Editing a helical minibinder against a Bacteroidota ORF6N domain-containing protein

Target sequence: MENKPSIVPKKIRNLIYTIRGKQVMLDSDLAALYQVETKNLNKAVKRNIERFPVSFCFQLTEEEVENLRFQIGTSSLNYGGRRYLPYVFTEQGVAMASAILRSDIAVRMSVEIMEAFVEMRRMLISNASLFHRLDNIELKQLEADQKFEEIFKALESDKLHSEKMYLLQRAGF

Starting binder sequence: MSKKELTKKRKKQIRKLLKEEFELLEFYIKLAKQYDNVADNGEGLSEETVEMYYDLAKKVKRLIKKTKKQIKELAKAYKEL

Modelled complex:
């Protein structure tokens, strides 16, 4: 077994992108962390496609690849010549991929990757609060008395499921 | 963009994040139960593998706590709009 790559938790967070409003990881990066070839990861996913809804895994469009390449510089999404459009995985896709590979190494790594996703989301939420406070100099002049019930009504109007209300109650809201 | 439109945009952003956090919370709860079940009921697993799954379940339970904290922070931010 090859030793864990020199990727540390901080470096794992650098492999997480936001695409379509979702935190995702590229198939090539996930495969490297799981110590498998990208083609073998994608082949295993395709053999189990019923376990990978679009909320777990999706393929980037050409435009999305170009936008990503532009933002992160010339790091090679096209290593070795012609490049197929990569797949990306959410936290749930990361966990499911580890399960279908049936590798203790992949399962251990998947939890570390999920920890990085959670930390990245915490940082994103914290940054949104910071930007919100800067904008709030402007918004503090608004006399808006917003009740907690309005928050729950907004959540209900966003495709309410009994499960979501159940989880909210279990979360102590 | 007007102040009213900015506030409405922010509320929509926070609602989307809350929805995602609740979906992740449900996912992590199920995952921790799955890992505990593998450890409890997996035939042919070594003691080392059983202990691995218990440890992973424990780690996922910490992710559940962090997700609950994030939901509380988002709900607070939404309420303050």

The target is an ORF6N domain-containing protein from Bacteroidota, possibly just one domain of it. The 81-residue binder lays two helices across a mostly helical site, where nonpolar target residues (Ala95, Val107, Val111, Met114, Val118, Ile125) lie among polar and charged ones (Glu91, Gln92, Arg108, Glu115, Arg121). All structures and binding effects here are computed, not measured. Each candidate is made from the running best, initially the starting design, and compared with it.

1. What does p.Thr7Ile do near the start of the binder's first helix? Result: The predicted effect is negative. Thr7 only grazes target Leu139, and Ile7 finds no lasting partner as the pose shifts. The added nonpolar surface may go unburied, though so faint a contact explains little.

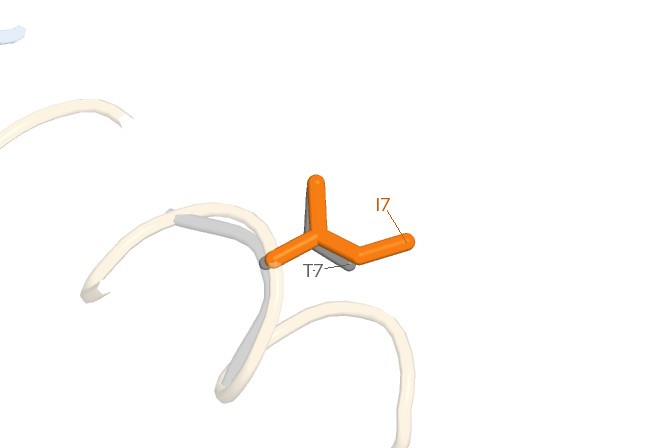
The p.Thr7Ile edit, with the old side chain gray and the new one orange; target residues, blue in close-ups, are too distant to appear here. Dashes in these pictures mark polar contacts in a single prediction; the discussion ignores those that don't recur across predictions.

2. How does the binder fare with p.Tyr35Ala in the first helix and p.Ala75Ile in the second? Result: It is a much poorer predicted binder. Tyr35 rests against target Val107 and Ala75 brushes target Phe148, but the candidate cannot be placed reliably. Losing the aromatic ring is a plausible cause, although the two edits are not tested separately.

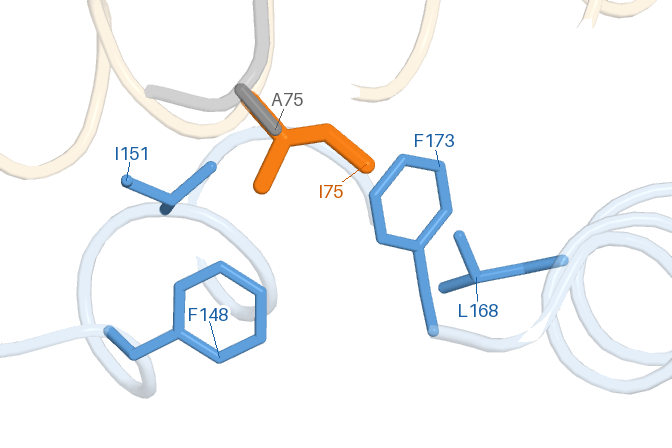
The p.Ala75Ile edit beside target Phe148, Ile151, Leu168 and Phe173.

3. What follows from p.Phe27Glu with p.Leu63Tyr, one on each helix? Result: The predicted effect is strongly negative. Phe27 covers target Gln92 and Ala95, while Leu63 meets target Met114, Glu115 and Val118; after the edits, no dependable pose emerges. Burying a charge at 27, crowding the interface at 63, or both could be responsible.

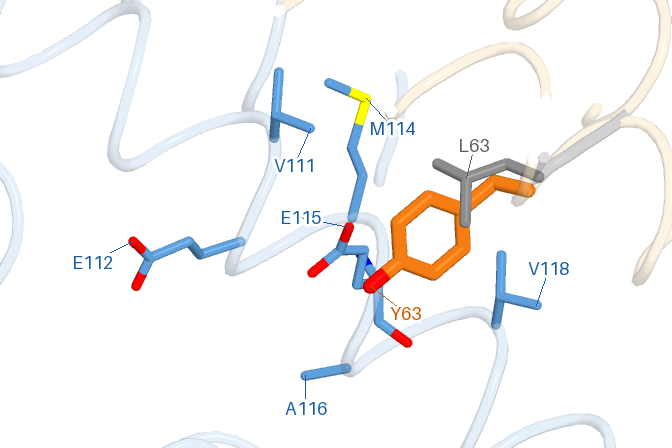
The p.Leu63Tyr edit among target Val111, Met114, Glu115 and Val118.

4. What happens with p.Tyr28Leu in the first helix? Result: This candidate is a far poorer predicted binder. Tyr28 lies against target Met114 and Val118, whereas Leu28 hardly reaches Met114. The pose shifts, and binder Leu24 loses target Arg121. This patch appears to need the reach of tyrosine as well as nonpolar character.

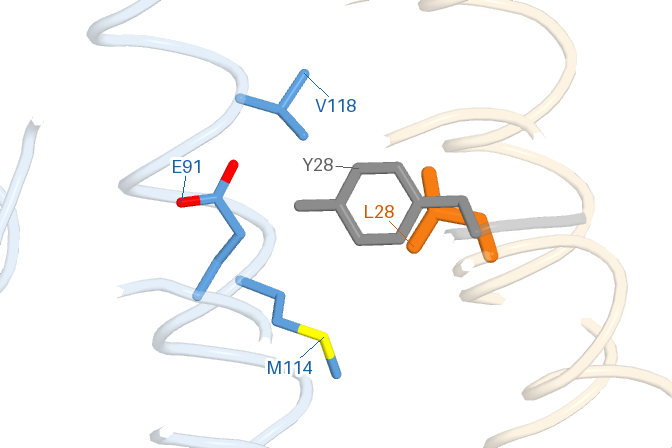
The p.Tyr28Leu edit with target Glu91, Met114 and Val118.

5. How do p.Lys59Leu and p.Ile71Tyr act together on the second helix? Result: Their predicted effect is strongly negative. Beforehand, Lys59 leans on target Val111 and Ile71 has no stable partner; afterwards, the binder's placement is uncertain. Removing a positive charge near target Glu115 may hurt, as may the added bulk at 71.

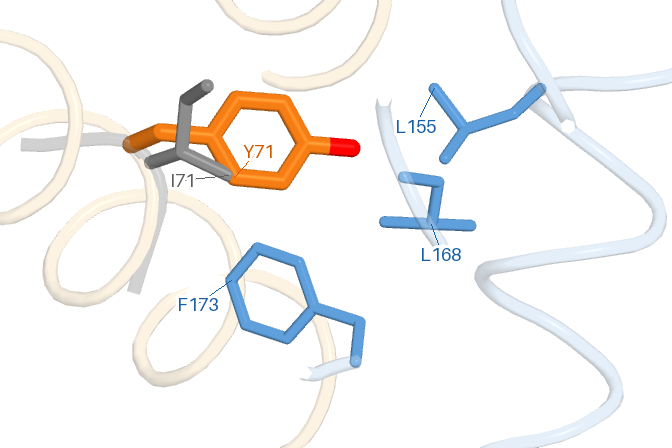
The p.Ile71Tyr edit near target Leu155, Leu168 and Phe173.

6. What comes of shortening a first-helix side chain with p.Leu18Ala? Result: Predicted binding is essentially unchanged, and the edit is not kept. Leu18 has no consistent target contact, while Ala18 meets target Phe148 in a shifted pose. Binder Arg15 also reaches Phe148, and binder Ile71 reaches target Leu155, but these additions bring no evident advantage.

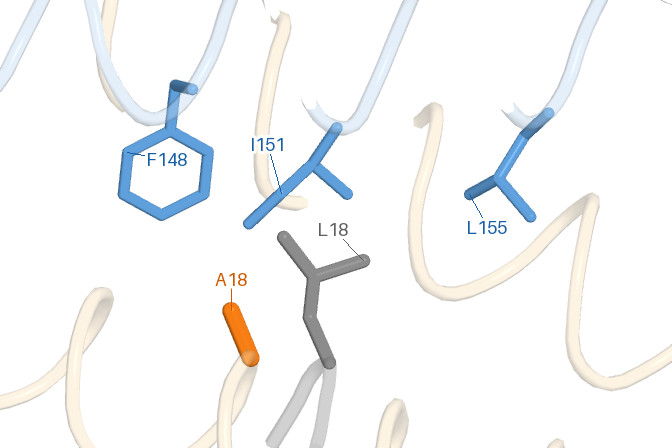
The p.Leu18Ala edit alongside target Phe148, Ile151 and Leu155.

7. What is the effect of p.Tyr35Phe, which removes a hydroxyl from the first helix? Result: The candidate is a much poorer predicted binder. Phe35 keeps the contact with target Val107 and adds target Val111, which binder Val60 also meets as the pose shifts. These contacts do not explain the loss. Together with candidate 2, it suggests that tyrosine itself matters here.

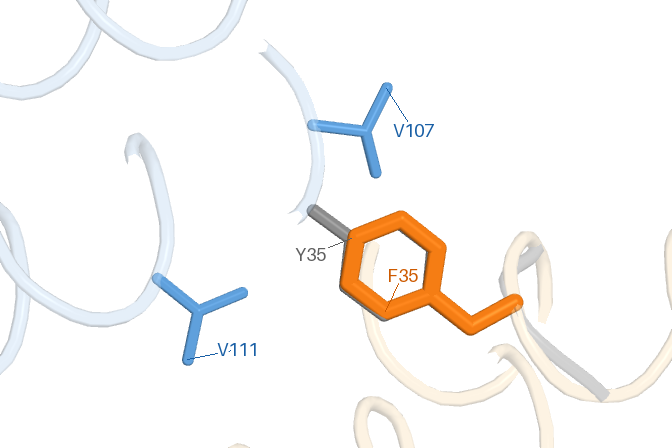
The p.Tyr35Phe edit with target Val107 and Val111.

8. What if two first-helix charges are reversed by p.Glu20Lys and p.Glu26Arg? Result: The predicted effect is negative. Glu20 forms a salt bridge with target Arg121, whereas Lys20 merely skims target Gln92. Position 26 trades a faint touch on target Leu167 for packing against Leu155, and the shifted binder also gains target Phe148, Phe152 and Glu156. The lost charge pair may outweigh these gains, though neither edit is isolated.

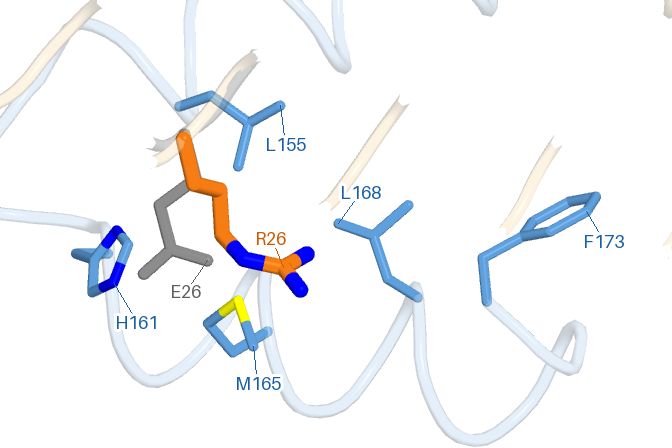
The p.Glu26Arg edit near target Leu155, His161, Met165, Leu168 and Phe173.

9. How do p.Leu24Tyr and p.Lys33His, both in the first helix, compare with the running best? Result: The predicted effect is about neutral, so neither is carried forward. Tyr24 retains leucine's contacts with target Glu91 and Arg121 and adds Gln92, while position 33 stays out of contact. In the shifted pose, binder Phe27 reaches target Met114 and binder Tyr28 hydrogen-bonds to Arg121. There seems to be room for a ring at 24.

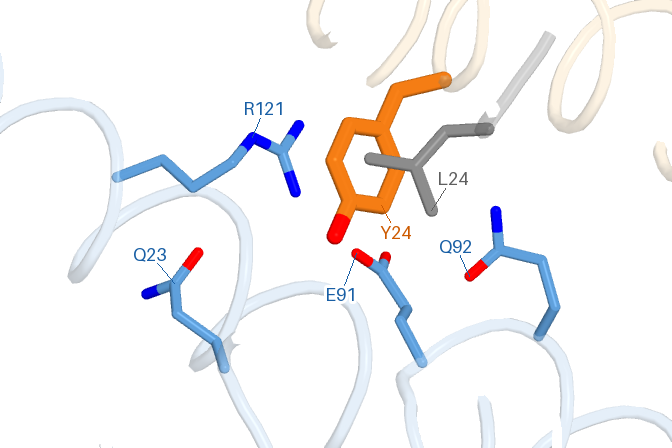
The p.Leu24Tyr edit among target Gln23, Glu91, Gln92 and Arg121.

10. What do p.Leu18Pro and p.Glu21Arg do in the first helix? Result: A far poorer predicted binder emerges. Leu18 has no regular partner, but Glu21 pairs with target Arg121 and lies against target Ile125. The candidate has no trustworthy pose. Proline may disrupt the helix, and arginine may repel Arg121; either could suffice.

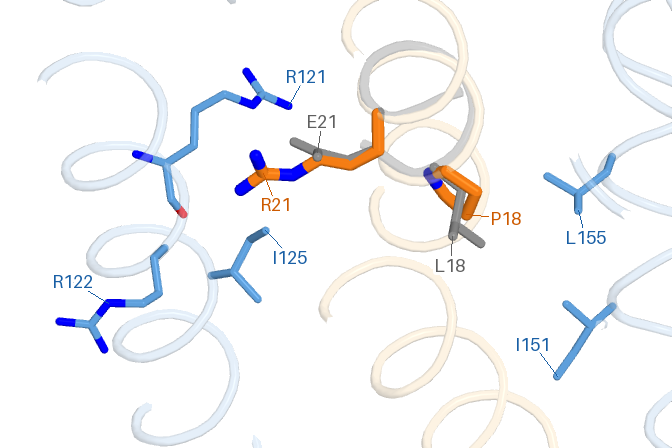
The p.Leu18Pro and p.Glu21Arg edits with target Arg121, Arg122, Ile125, Ile151 and Leu155.

11. How does p.Lys11Gly, early in the first helix, turn out? Result: Its predicted effect is negative. A glancing contact between Lys11 and target Glu150 disappears, and the pose shifts. Glycine makes a backbone more flexible, so a less stable helix may matter more than that contact.

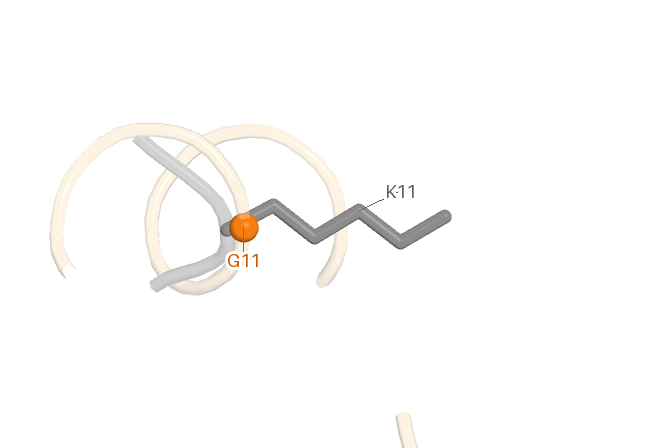
The p.Lys11Gly edit, with no target residue near enough to draw.

12. What happens when p.Leu24Asn puts a polar side chain in the interface? Result: The candidate is a poorer predicted binder. Leu24 sits against target Glu91 and Arg121, which Asn24 scarcely touches. The shifted pose gains the same binder Phe27 and Tyr28 contacts as candidate 9, and binder Leu25 meets target Phe152. These apparently cannot replace nonpolar packing at 24.

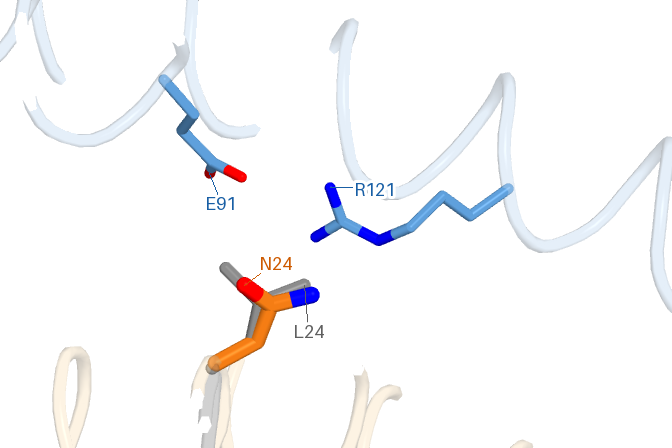
The p.Leu24Asn edit beside target Glu91 and Arg121.

13. What comes of pairing p.Leu24Phe in the first helix with p.Lys59Arg in the second? Result: The predicted effect is positive, and this becomes the running best. Phe24 adds target Gln92 to the existing Glu91 and Arg121 contacts. Arg59 keeps target Val111 and gains a salt bridge with target Glu115, while binder Tyr28 hydrogen-bonds to Arg121 as the pose adjusts. Broader packing and charge pairing may both help, but neither edit can take sole credit.

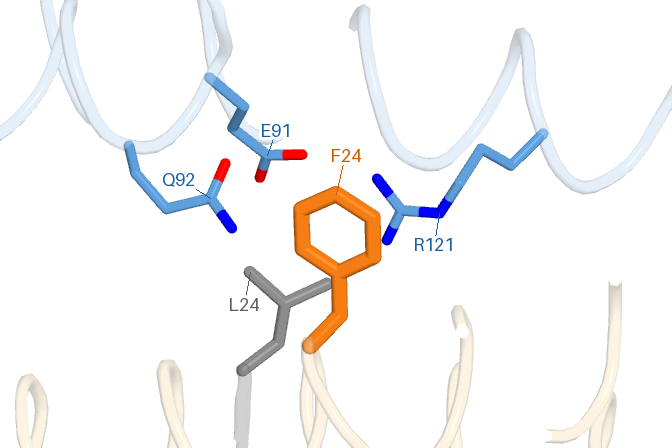
The p.Leu24Phe edit with target Glu91, Gln92 and Arg121.

14. What follows when the reversion p.Phe24Leu accompanies p.Phe27Glu? Result: The predicted effect is strongly negative. The two rings together cover target Glu91, Gln92, Ala95, Met114 and Arg121; neither replacement holds a contact, and the binder adopts a different pose. Since the starting design accommodates Leu24, and candidate 3 also carries Glu27, the new charge is the likelier cause.

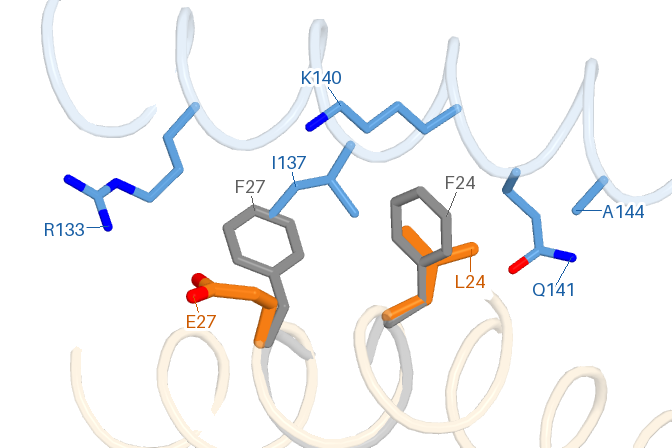
The p.Phe24Leu and p.Phe27Glu edits with target Arg133, Ile137, Lys140, Gln141 and Ala144.

15. What does p.Lys9Leu do early in the first helix? Result: It gives a better predicted binder and joins Phe24 and Arg59 in the running best. Neither Lys9 nor Leu9 makes a lasting target contact, and the shifted pose separates binder Leu74 from target Ile125. The contacts do not account for the gain; an effect on the binder's own helix is one possibility.

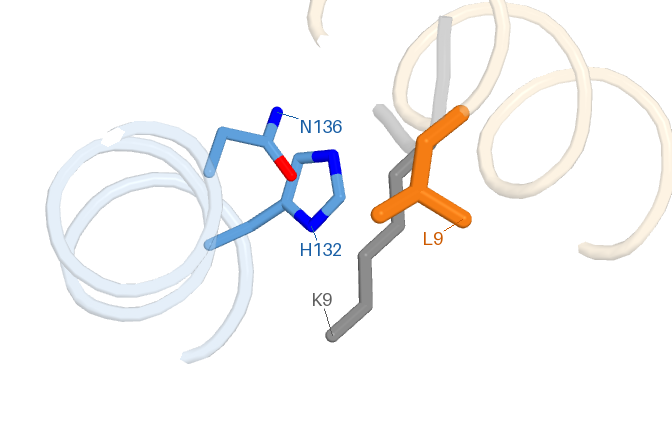
The p.Lys9Leu edit near target His132 and Asn136.

16. How does the binder respond to p.Asn37Ser in the first helix and p.Leu56Val in the second? Result: Predicted binding stays about level, and the running best stands. Position 37 is out of contact either way. Val56 keeps target Val107 and Val111 but loses Arg108, while binder Met52 picks up Val107 in a shifted pose, perhaps compensating for the shorter side chain.

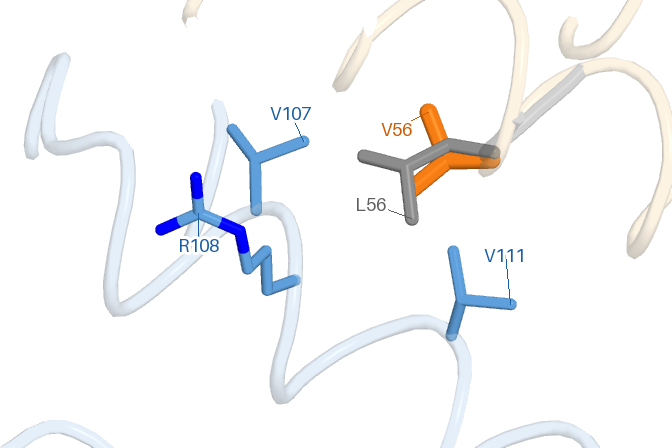
The p.Leu56Val edit beside target Val107, Arg108 and Val111.

17. What is the effect of p.Val60Arg in the second helix? Result: This is a much poorer predicted binder. Val60 only brushes target Val111, yet with Arg60 no reliable pose is found. A long, charged side chain probably fits badly beside this nonpolar patch, so a light contact need not mean spare room.

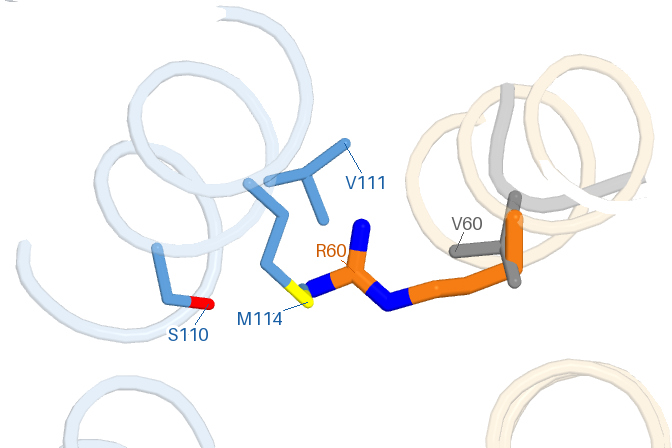
The p.Val60Arg edit with target Ser110, Val111 and Met114.

18. What happens with p.Lys76Val, late in the second helix? Result: The predicted effect is roughly neutral, and the edit is not retained. Lys76 has no stable partner, whereas Val76 settles against target Leu134 and Leu142. As in candidate 6, extra packing away from the central site seems to add little.

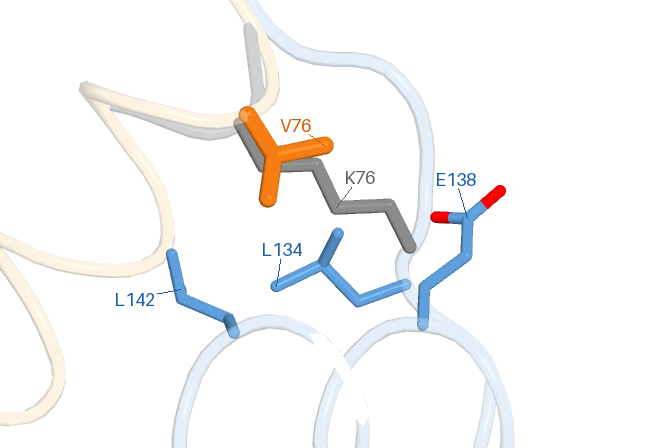
The p.Lys76Val edit alongside target Leu134, Glu138 and Leu142.

The best design overall is candidate 15, carrying p.Lys9Leu, p.Leu24Phe and p.Lys59Arg. It is a better predicted binder than the starting design, and its interface is modelled with confidence.

Final binder sequence: MSKKELTKLRKKQIRKLLKEEFEFLEFYIKLAKQYDNVADNGEGLSEETVEMYYDLAKRVKRLIKKTKKQIKELAKAYKEL

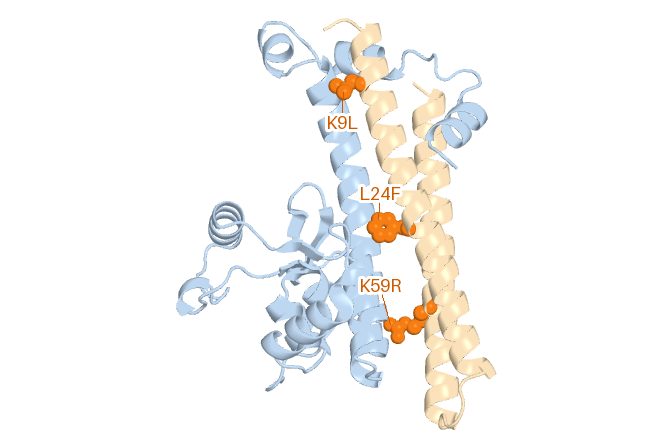
The whole final complex, with the target pale blue, the binder pale orange and the side chains that differ from the start as orange spheres.

What does this target want from a binder? On the first helix, the predictions favor aromatic side chains: Phe24 against target Glu91, Gln92 and Arg121; Phe27 against target Gln92 and Ala95; Tyr28 against target Val118, with hydrogen bonds to Glu91 and Arg121; and Tyr35, hydroxyl included, against target Val107 and Val111. Binder Leu31, Met52, Tyr53, Leu56 and Leu63 cover the target helix from Asp104 to Val118, with valine apparently tolerated at 56. Binder Leu18 and Phe22 meet target Phe173.

At the edges, the predictions favor complementary charges, with binder Glu21 facing target Arg121 and binder Arg59 facing target Glu115, although the gain with Arg59 is seen only alongside Phe24. They also favor leucine at binder position 9, despite its lack of steady contact.

The predictions disfavor leucine at binder position 28, asparagine at 24, phenylalanine at 35, arginine at 60, isoleucine at 7 and glycine at 11. Paired edits also argue, less directly, against an acid at 27, positive charges at 20 or 21, and proline within the first helix.